# Designing a nanobody against a STAS/SEC14 domain-containing protein

The target was a STAS/SEC14 domain-containing protein from Flavobacteriales.

Target sequence: MYFEDSDFSKALRYDKVVAKFANYYLLDDFFIIEVNEGEHFNWDKLNSLLDALRDHYGNHKALAYIANRVNSYSIDPVLWSYFDKDDSILVAASIVTYRDSSYMNANIEKQMAKIPLKRAHSLGEAINWVQYLKEFN

Starting nanobody, numbered sequentially along the chain: QWQLVESGGGLVQAGGSLRLSCTASGFTSPIIVTGWYRQTAGNEREWVAFIKSDGDLIYADSVKGRFTISRDNAKNTVYLQMNSLKPEDTAVYYCATLPPRPRPGLSWGQGTPVTVSS

Backbone model:
Amino acid sequence: MYFEDSDFSKALRYDKVVAKFANYYLLDDFFIIEVNEGEHFNWDKLNSLLDALRDHYGNHKALAYIANRVNSYSIDPVLWSYFDKDDSILVAASIVTYRDSSYMNANIEKQMAKIPLKRAHSLGEAINWVQYLKEFN
Amino acid sequence: QWQLVESGGGLVQAGGSLRLSCTASGFTSPIIVTGWYRQTAGNEREWVAFIKSDGDLIYADSVKGRFTISRDNAKNTVYLQMNSLKPEDTAVYYCATLPPRPRPGLSWGQGTPVTVSS
């Protein structure tokens, strides 16, 4: 389910950013990305995302990341190693998949990431998890 | 100034083996991950295998069981042992590393060609 079609987009405050390759939904302490069909998420796209995050959240806010994978796209799993550093802007991630094959493929990204990474089957599961982390941290 | 120098590419018959080497120099900060990409003509570079600073390994499904990545820290060298080579492994192999730096991006070697003939 796309974020804008969900009840969460009606209940939560967010700013929308439309990039060439994705939509970003910027909430208070986490953001949701929906990458377009057929894209390859590479280092240039990561740089573009990071610029948008810095413009919106500033340089010192720690964020949780939700990838809502409604569309099929490829990703270079080495990108997750960028966030292994101590001053990482990302402190947790969830990947929402809607097919068993996509759920299995996300395991490679979970292996590459040092930050907590949860594979989820719904937006609700992912949002609840990232909000739960904030309540205890 | 940093450098990544690959070696060990060449021509080999299907079923054969090659060992690629990547020697890093000039990096003043710890390297987060080092590994290998490959590129065929007209295509984007695709990842092959990586070794993280903590020793964790990851392989693309197409090479699991045939390729082994390893590291010699004393020589600042990462190796890719390629066994049971297939014609579809024909590509230019690039060493790549992710040093700790403010913006994301890989540092690349110049590439070493591998040709697997039938």

All structures, and all gains or losses in binding, were computed rather than measured.

## CDR3 and CDR1 beside target W43, V78 and Y82

The first candidate carried L106→D, in CDR3 of the binder, where the leucine rested against target W43. Predicted affinity was far lower than for the starting design, which remained the baseline. No reliable binding pose emerged. A charged carboxylate was probably a poor substitute for a hydrocarbon side chain beside the tryptophan ring.

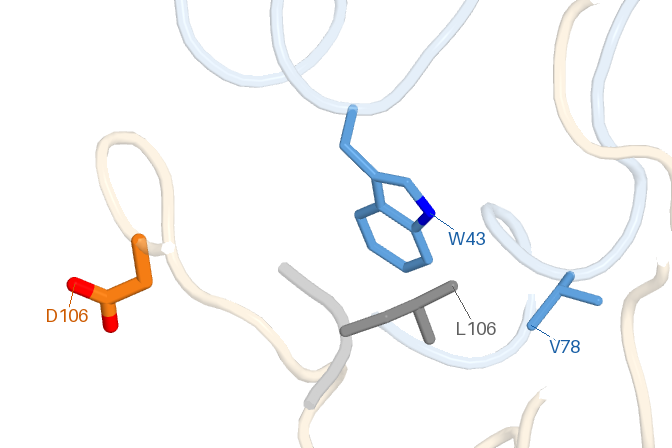
L106→D laid onto the earlier design's pose, with the old side chain in gray, the new one in orange and target W43 and V78 in blue. Only one of the repeated predictions is pictured each time, with dashes for its possible hydrogen bonds; the text counts only contacts that most of the models share.

In CDR1, V33→H replaced a valine that touched target V78. Predicted binding was essentially unchanged, and the baseline was kept. The histidine only grazed target S81 and D84. Binder W47, F50 and I58 gained packing contacts while I32 lost its contact with target S81, so gains and losses may have cancelled.

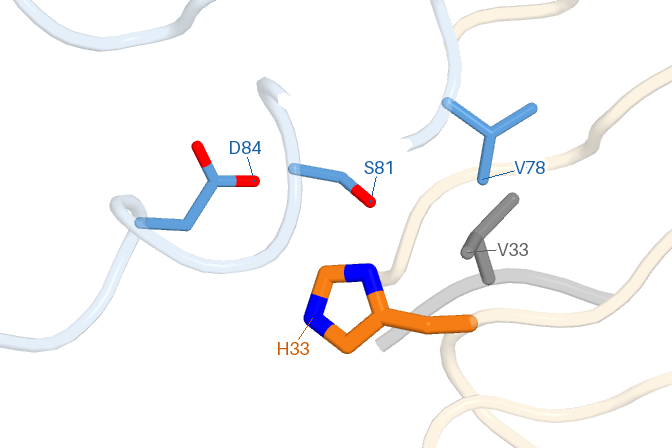
V33→H with target V78, S81 and D84.

P102→R changed a CDR3 proline whose backbone formed a hydrogen bond to target Y82. This candidate was predicted to bind more tightly and became the baseline. The arginine kept that bond and added no other steady interaction, so the contacts did not explain the gain. Relief of proline's backbone constraint was one possibility, and a long, positive side chain near the target was another.

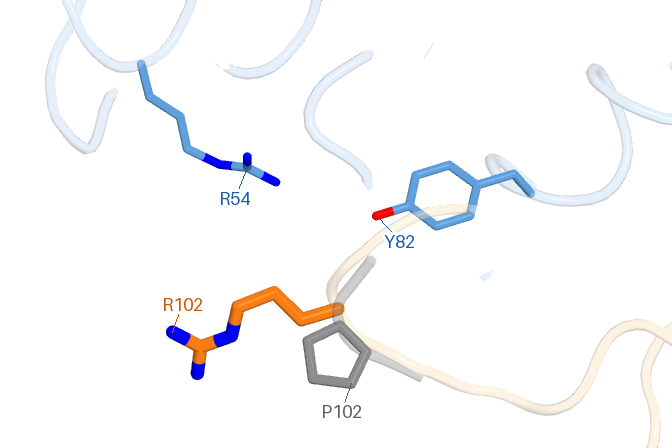
P102→R with target R54 and Y82.

## The charged contacts at target D84 and D51

The next change was K52→R in CDR2. The lysine formed a salt bridge with target D84, lay against M112 and donated a hydrogen bond to the M112 backbone. Although it preserved the charge, the change was computed to be strongly unfavorable and was dropped. The complex could not be modelled with confidence, perhaps because the broad guanidinium group did not fit where the compact amine had.

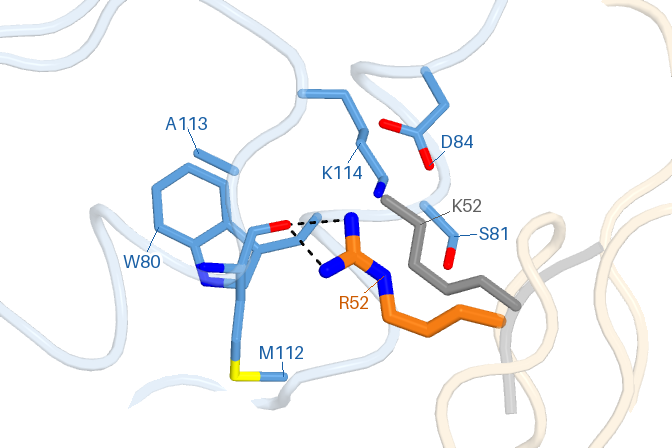
K52→R with target W80, S81, D84, M112, A113 and K114.

Binder R103, in CDR3, made a hydrogen bond to target N47 and a salt bridge to D51, while sitting near the like charge of target R54. With R103→L, predicted affinity was much lower, and the arginine stayed. No dependable pose was found. Losing the polar interactions probably cost more than any relief from repulsion could repay.

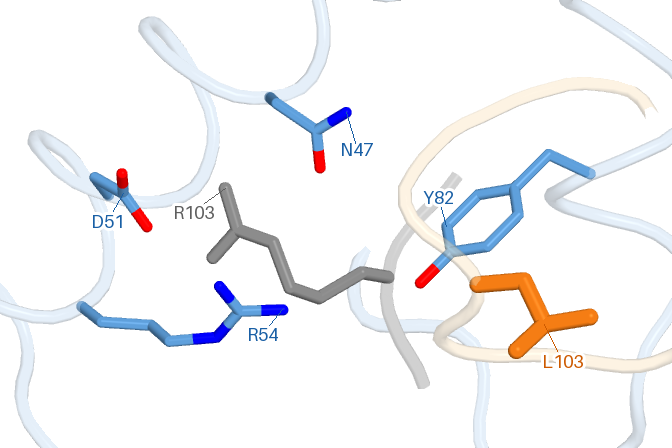
R103→L laid onto the earlier design's pose, with target N47, D51, R54 and Y82.

## CDR1 and the target helix from V78 to D84

V33→Q returned to the CDR1 valine that contacted target V78. The candidate was predicted to bind far more tightly and became the baseline, now carrying Q33 and R102. The glutamine formed hydrogen bonds to target D84 and the backbone of S81. Binder framework residues Y37 and W47 picked up contacts with V78, and W47 also reached target M112.

In exchange, binder I32 left S81, and K52 lost its salt bridge and its bond to the M112 backbone. Glutamine's flexible, amide-tipped side chain apparently reached polar partners that valine could not bond to and histidine had only brushed.

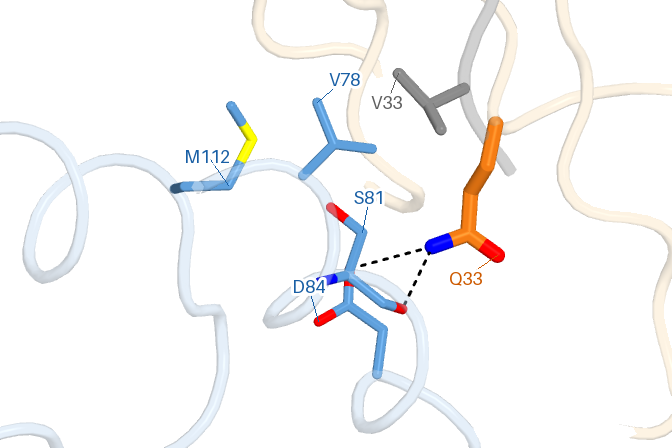
V33→Q with target V78, S81, D84 and M112.

## CDR3 along the target helix from W43 to R54

G105→I placed a branched side chain on a binder glycine that had scarcely touched target W43. Predicted affinity was lower, and the baseline stood. The isoleucine contacted target N47, binder Y37 bonded to W43, and K52 regained its salt bridge, but Q33 lost both hydrogen bonds. The added bulk may have shifted the binder, trading established contacts for less useful ones.

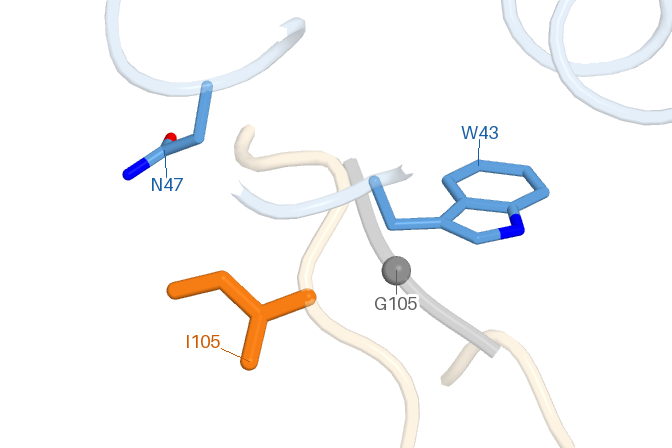
G105→I with target W43 and N47.

L106→Y put an aromatic ring in place of the binder leucine lying against target W43. The result was computed to be highly unfavorable, and leucine was retained. With no trustworthy pose to inspect, the cause was uncertain, but tyrosine may have been too large and rigid for the space.

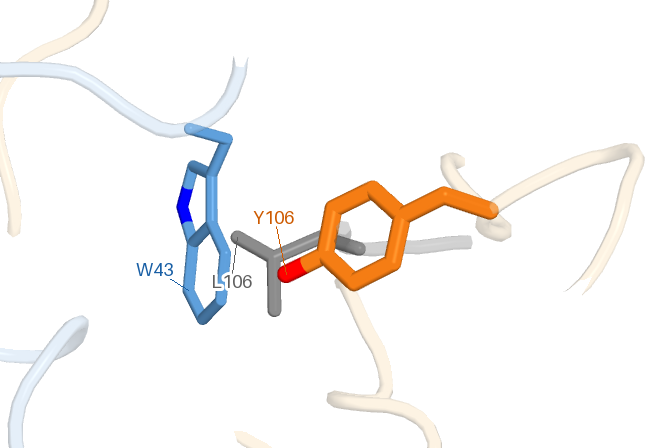
L106→Y laid onto the earlier design's pose, with target W43.

G105→K tested a long, charged side chain at the glycine on the edge of target W43. This candidate was predicted to bind much more weakly and was set aside. The lysine found no stable partner. New hydrogen bonds appeared elsewhere, but binder Q33 lost its bond to target D84 and Y37 lost contact with V78. Isoleucine had also caused both losses, suggesting that the loop relied on glycine's small size or backbone freedom.

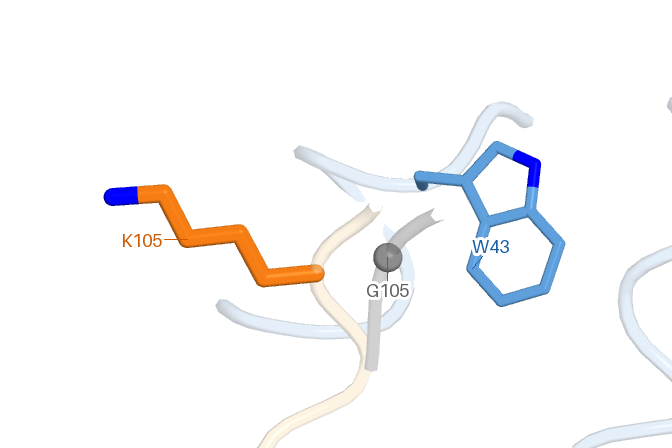
G105→K with target W43.

The neighboring binder proline touched target W43, L46, N47, L50 and Y82, and its backbone formed a hydrogen bond to N47. Changing it, P104→A, was computed to be favorable, and A104 joined the baseline. Alanine retained the backbone bond and the packing against W43, L46 and Y82, but no longer reached L50.

Nearby, binder R103 settled against N47, and R102 gained a hydrogen bond to target N59 while approaching the positive R54. Removing the proline ring may have let the loop seat better as a whole, even though position 104 itself touched less of the target.

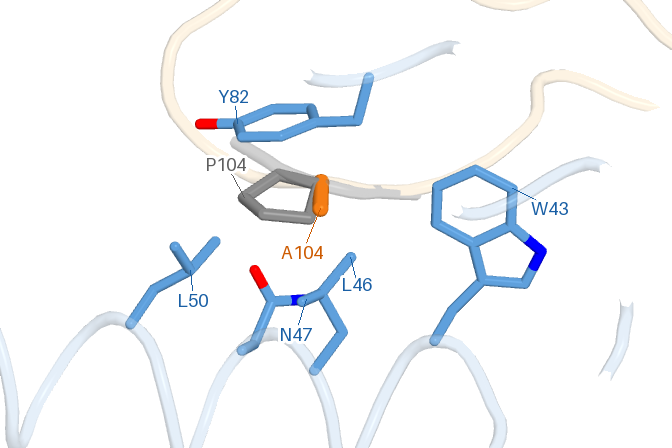
P104→A with target W43, L46, N47, L50 and Y82.

R102→S shortened the binder arginine that now lay against target R54 despite their like charges, bonded to N59 and held Y82 through its backbone. Predicted affinity fell sharply, so R102 was kept. Serine preserved only the backbone bond. Binder R103 also lost its N47 contact and D51 salt bridge, and A104 came away from W43. Arginine had now outperformed both proline and serine, plausibly because its long side chain helped position this stretch of CDR3.

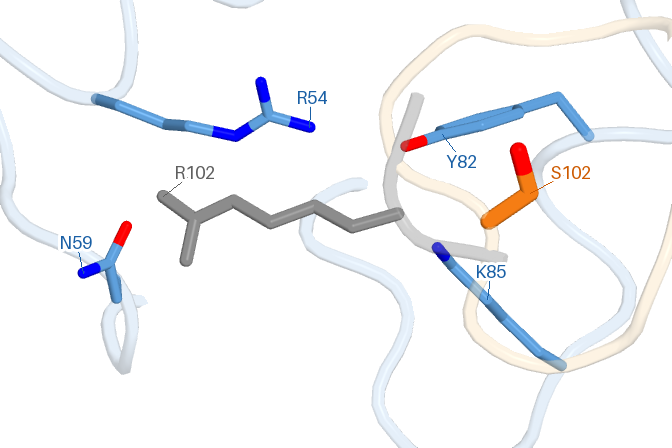
R102→S with target R54, N59, Y82 and K85.

## The nonpolar contacts at target V78, M112 and W43

In CDR2, F50→L replaced a ring that spanned target V78, S81 and M112. The candidate was predicted to bind far more weakly and was not carried forward. Leucine still reached V78 and M112 but missed S81, and binder Q33 lost its bond to the S81 backbone. Salt bridges from binder K52 to target D84 and from binder D54 to target K114 did not compensate. The flat ring probably filled this space more completely than leucine could.

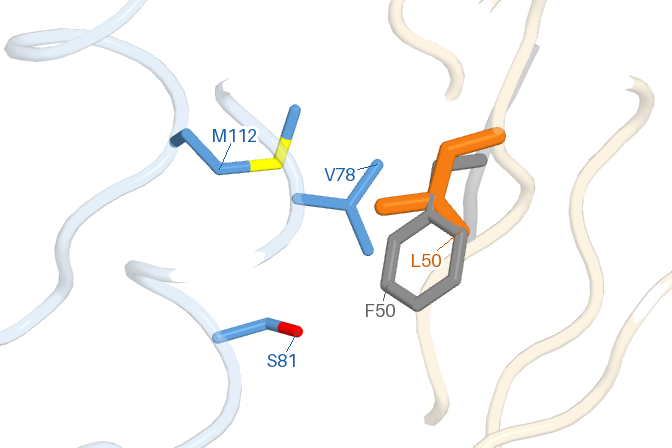
F50→L with target V78, S81 and M112.

L106→F exchanged the binder leucine on target W43 for a ring without tyrosine's hydroxyl. Predicted affinity was far lower, leaving the baseline unchanged. Phenylalanine still touched W43, but binder Q33, Y37 and W47 lost contacts with target D84, V78 and I108, respectively. Together with the aspartate and tyrosine results, this suggested that the site needed leucine's size and shape as well as its nonpolar character.

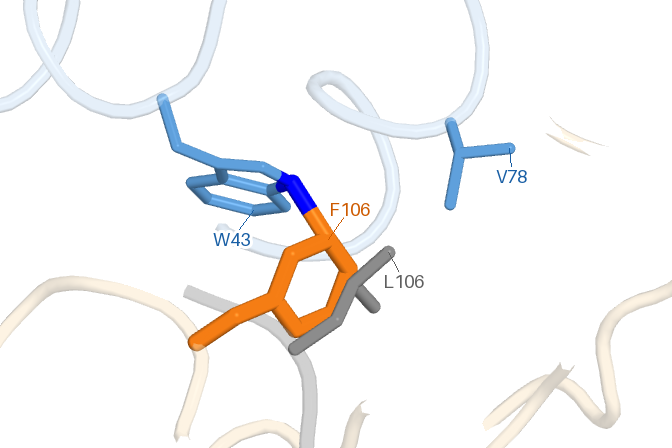
L106→F with target W43 and V78.

## The hydrogen bonds at target S81, D84 and N47

Q33→V restored the original CDR1 residue, removing the amide that bonded to target D84 and the S81 backbone. The reversal was computed to be strongly unfavorable, and glutamine stayed. Valine again touched target V78, binder I32 contacted S81 and D84, and the K52 salt bridge returned, while Y37 and W47 withdrew from V78. Glutamine's advantage thus persisted alongside A104, probably through its hydrogen bonds and the framework packing that accompanied them.

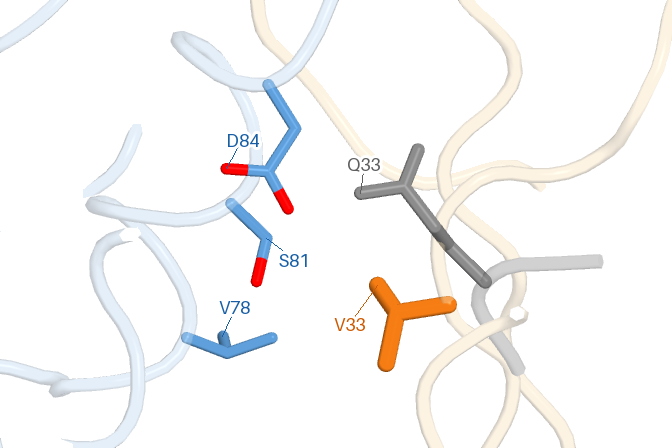
Q33→V with target V78, S81 and D84.

A104→D introduced a charge where the binder alanine nestled against target W43, L46 and Y82 and bonded through its backbone to N47. The candidate was predicted to bind much more weakly and was rejected. Aspartate kept only the backbone bond, while binder R102 lost its bond to target N59 and R103 left N47. The largely nonpolar patch, which had accommodated both proline and alanine, probably could not repay the cost of stripping water from a carboxylate.

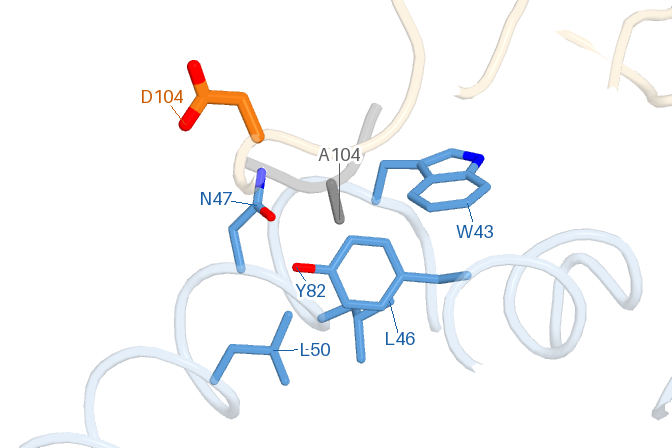
A104→D with target W43, L46, N47, L50 and Y82.

## The whole interface

The best design combined V33→Q + P102→R + P104→A. Its interface was modelled with confidence, and its predicted affinity was far higher than that of the starting nanobody.

Final sequence: QWQLVESGGGLVQAGGSLRLSCTASGFTSPIIQTGWYRQTAGNEREWVAFIKSDGDLIYADSVKGRFTISRDNAKNTVYLQMNSLKPEDTAVYYCATLPPRRRAGLSWGQGTPVTVSS

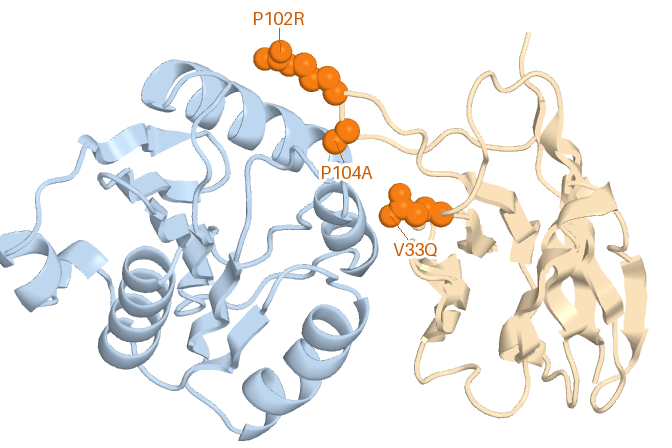
The final complex, with the target in pale blue, the binder in pale orange and the side chains changed from the start as orange spheres.

At target S81 and D84, the predictions favored a flexible hydrogen-bonding side chain at binder position 33, with glutamine preferred to valine or histidine. Beside it, they favored the aromatic F50 over leucine, and lysine over arginine at 52. Binder Y37, W47 and I58 covered the target surface around V78, I108 and M112, and L98 spanned W43, S81 and Y82, although these binder positions were never varied.

Along the target helix from W43 to R54, the predictions favored arginines at binder positions 102 and 103, facing target N59 and D51, followed by a small nonpolar residue at 104, glycine at 105 and leucine at 106. They argued against acidic residues at 104 or 106, bulky side chains at 105 and aromatic rings at 106.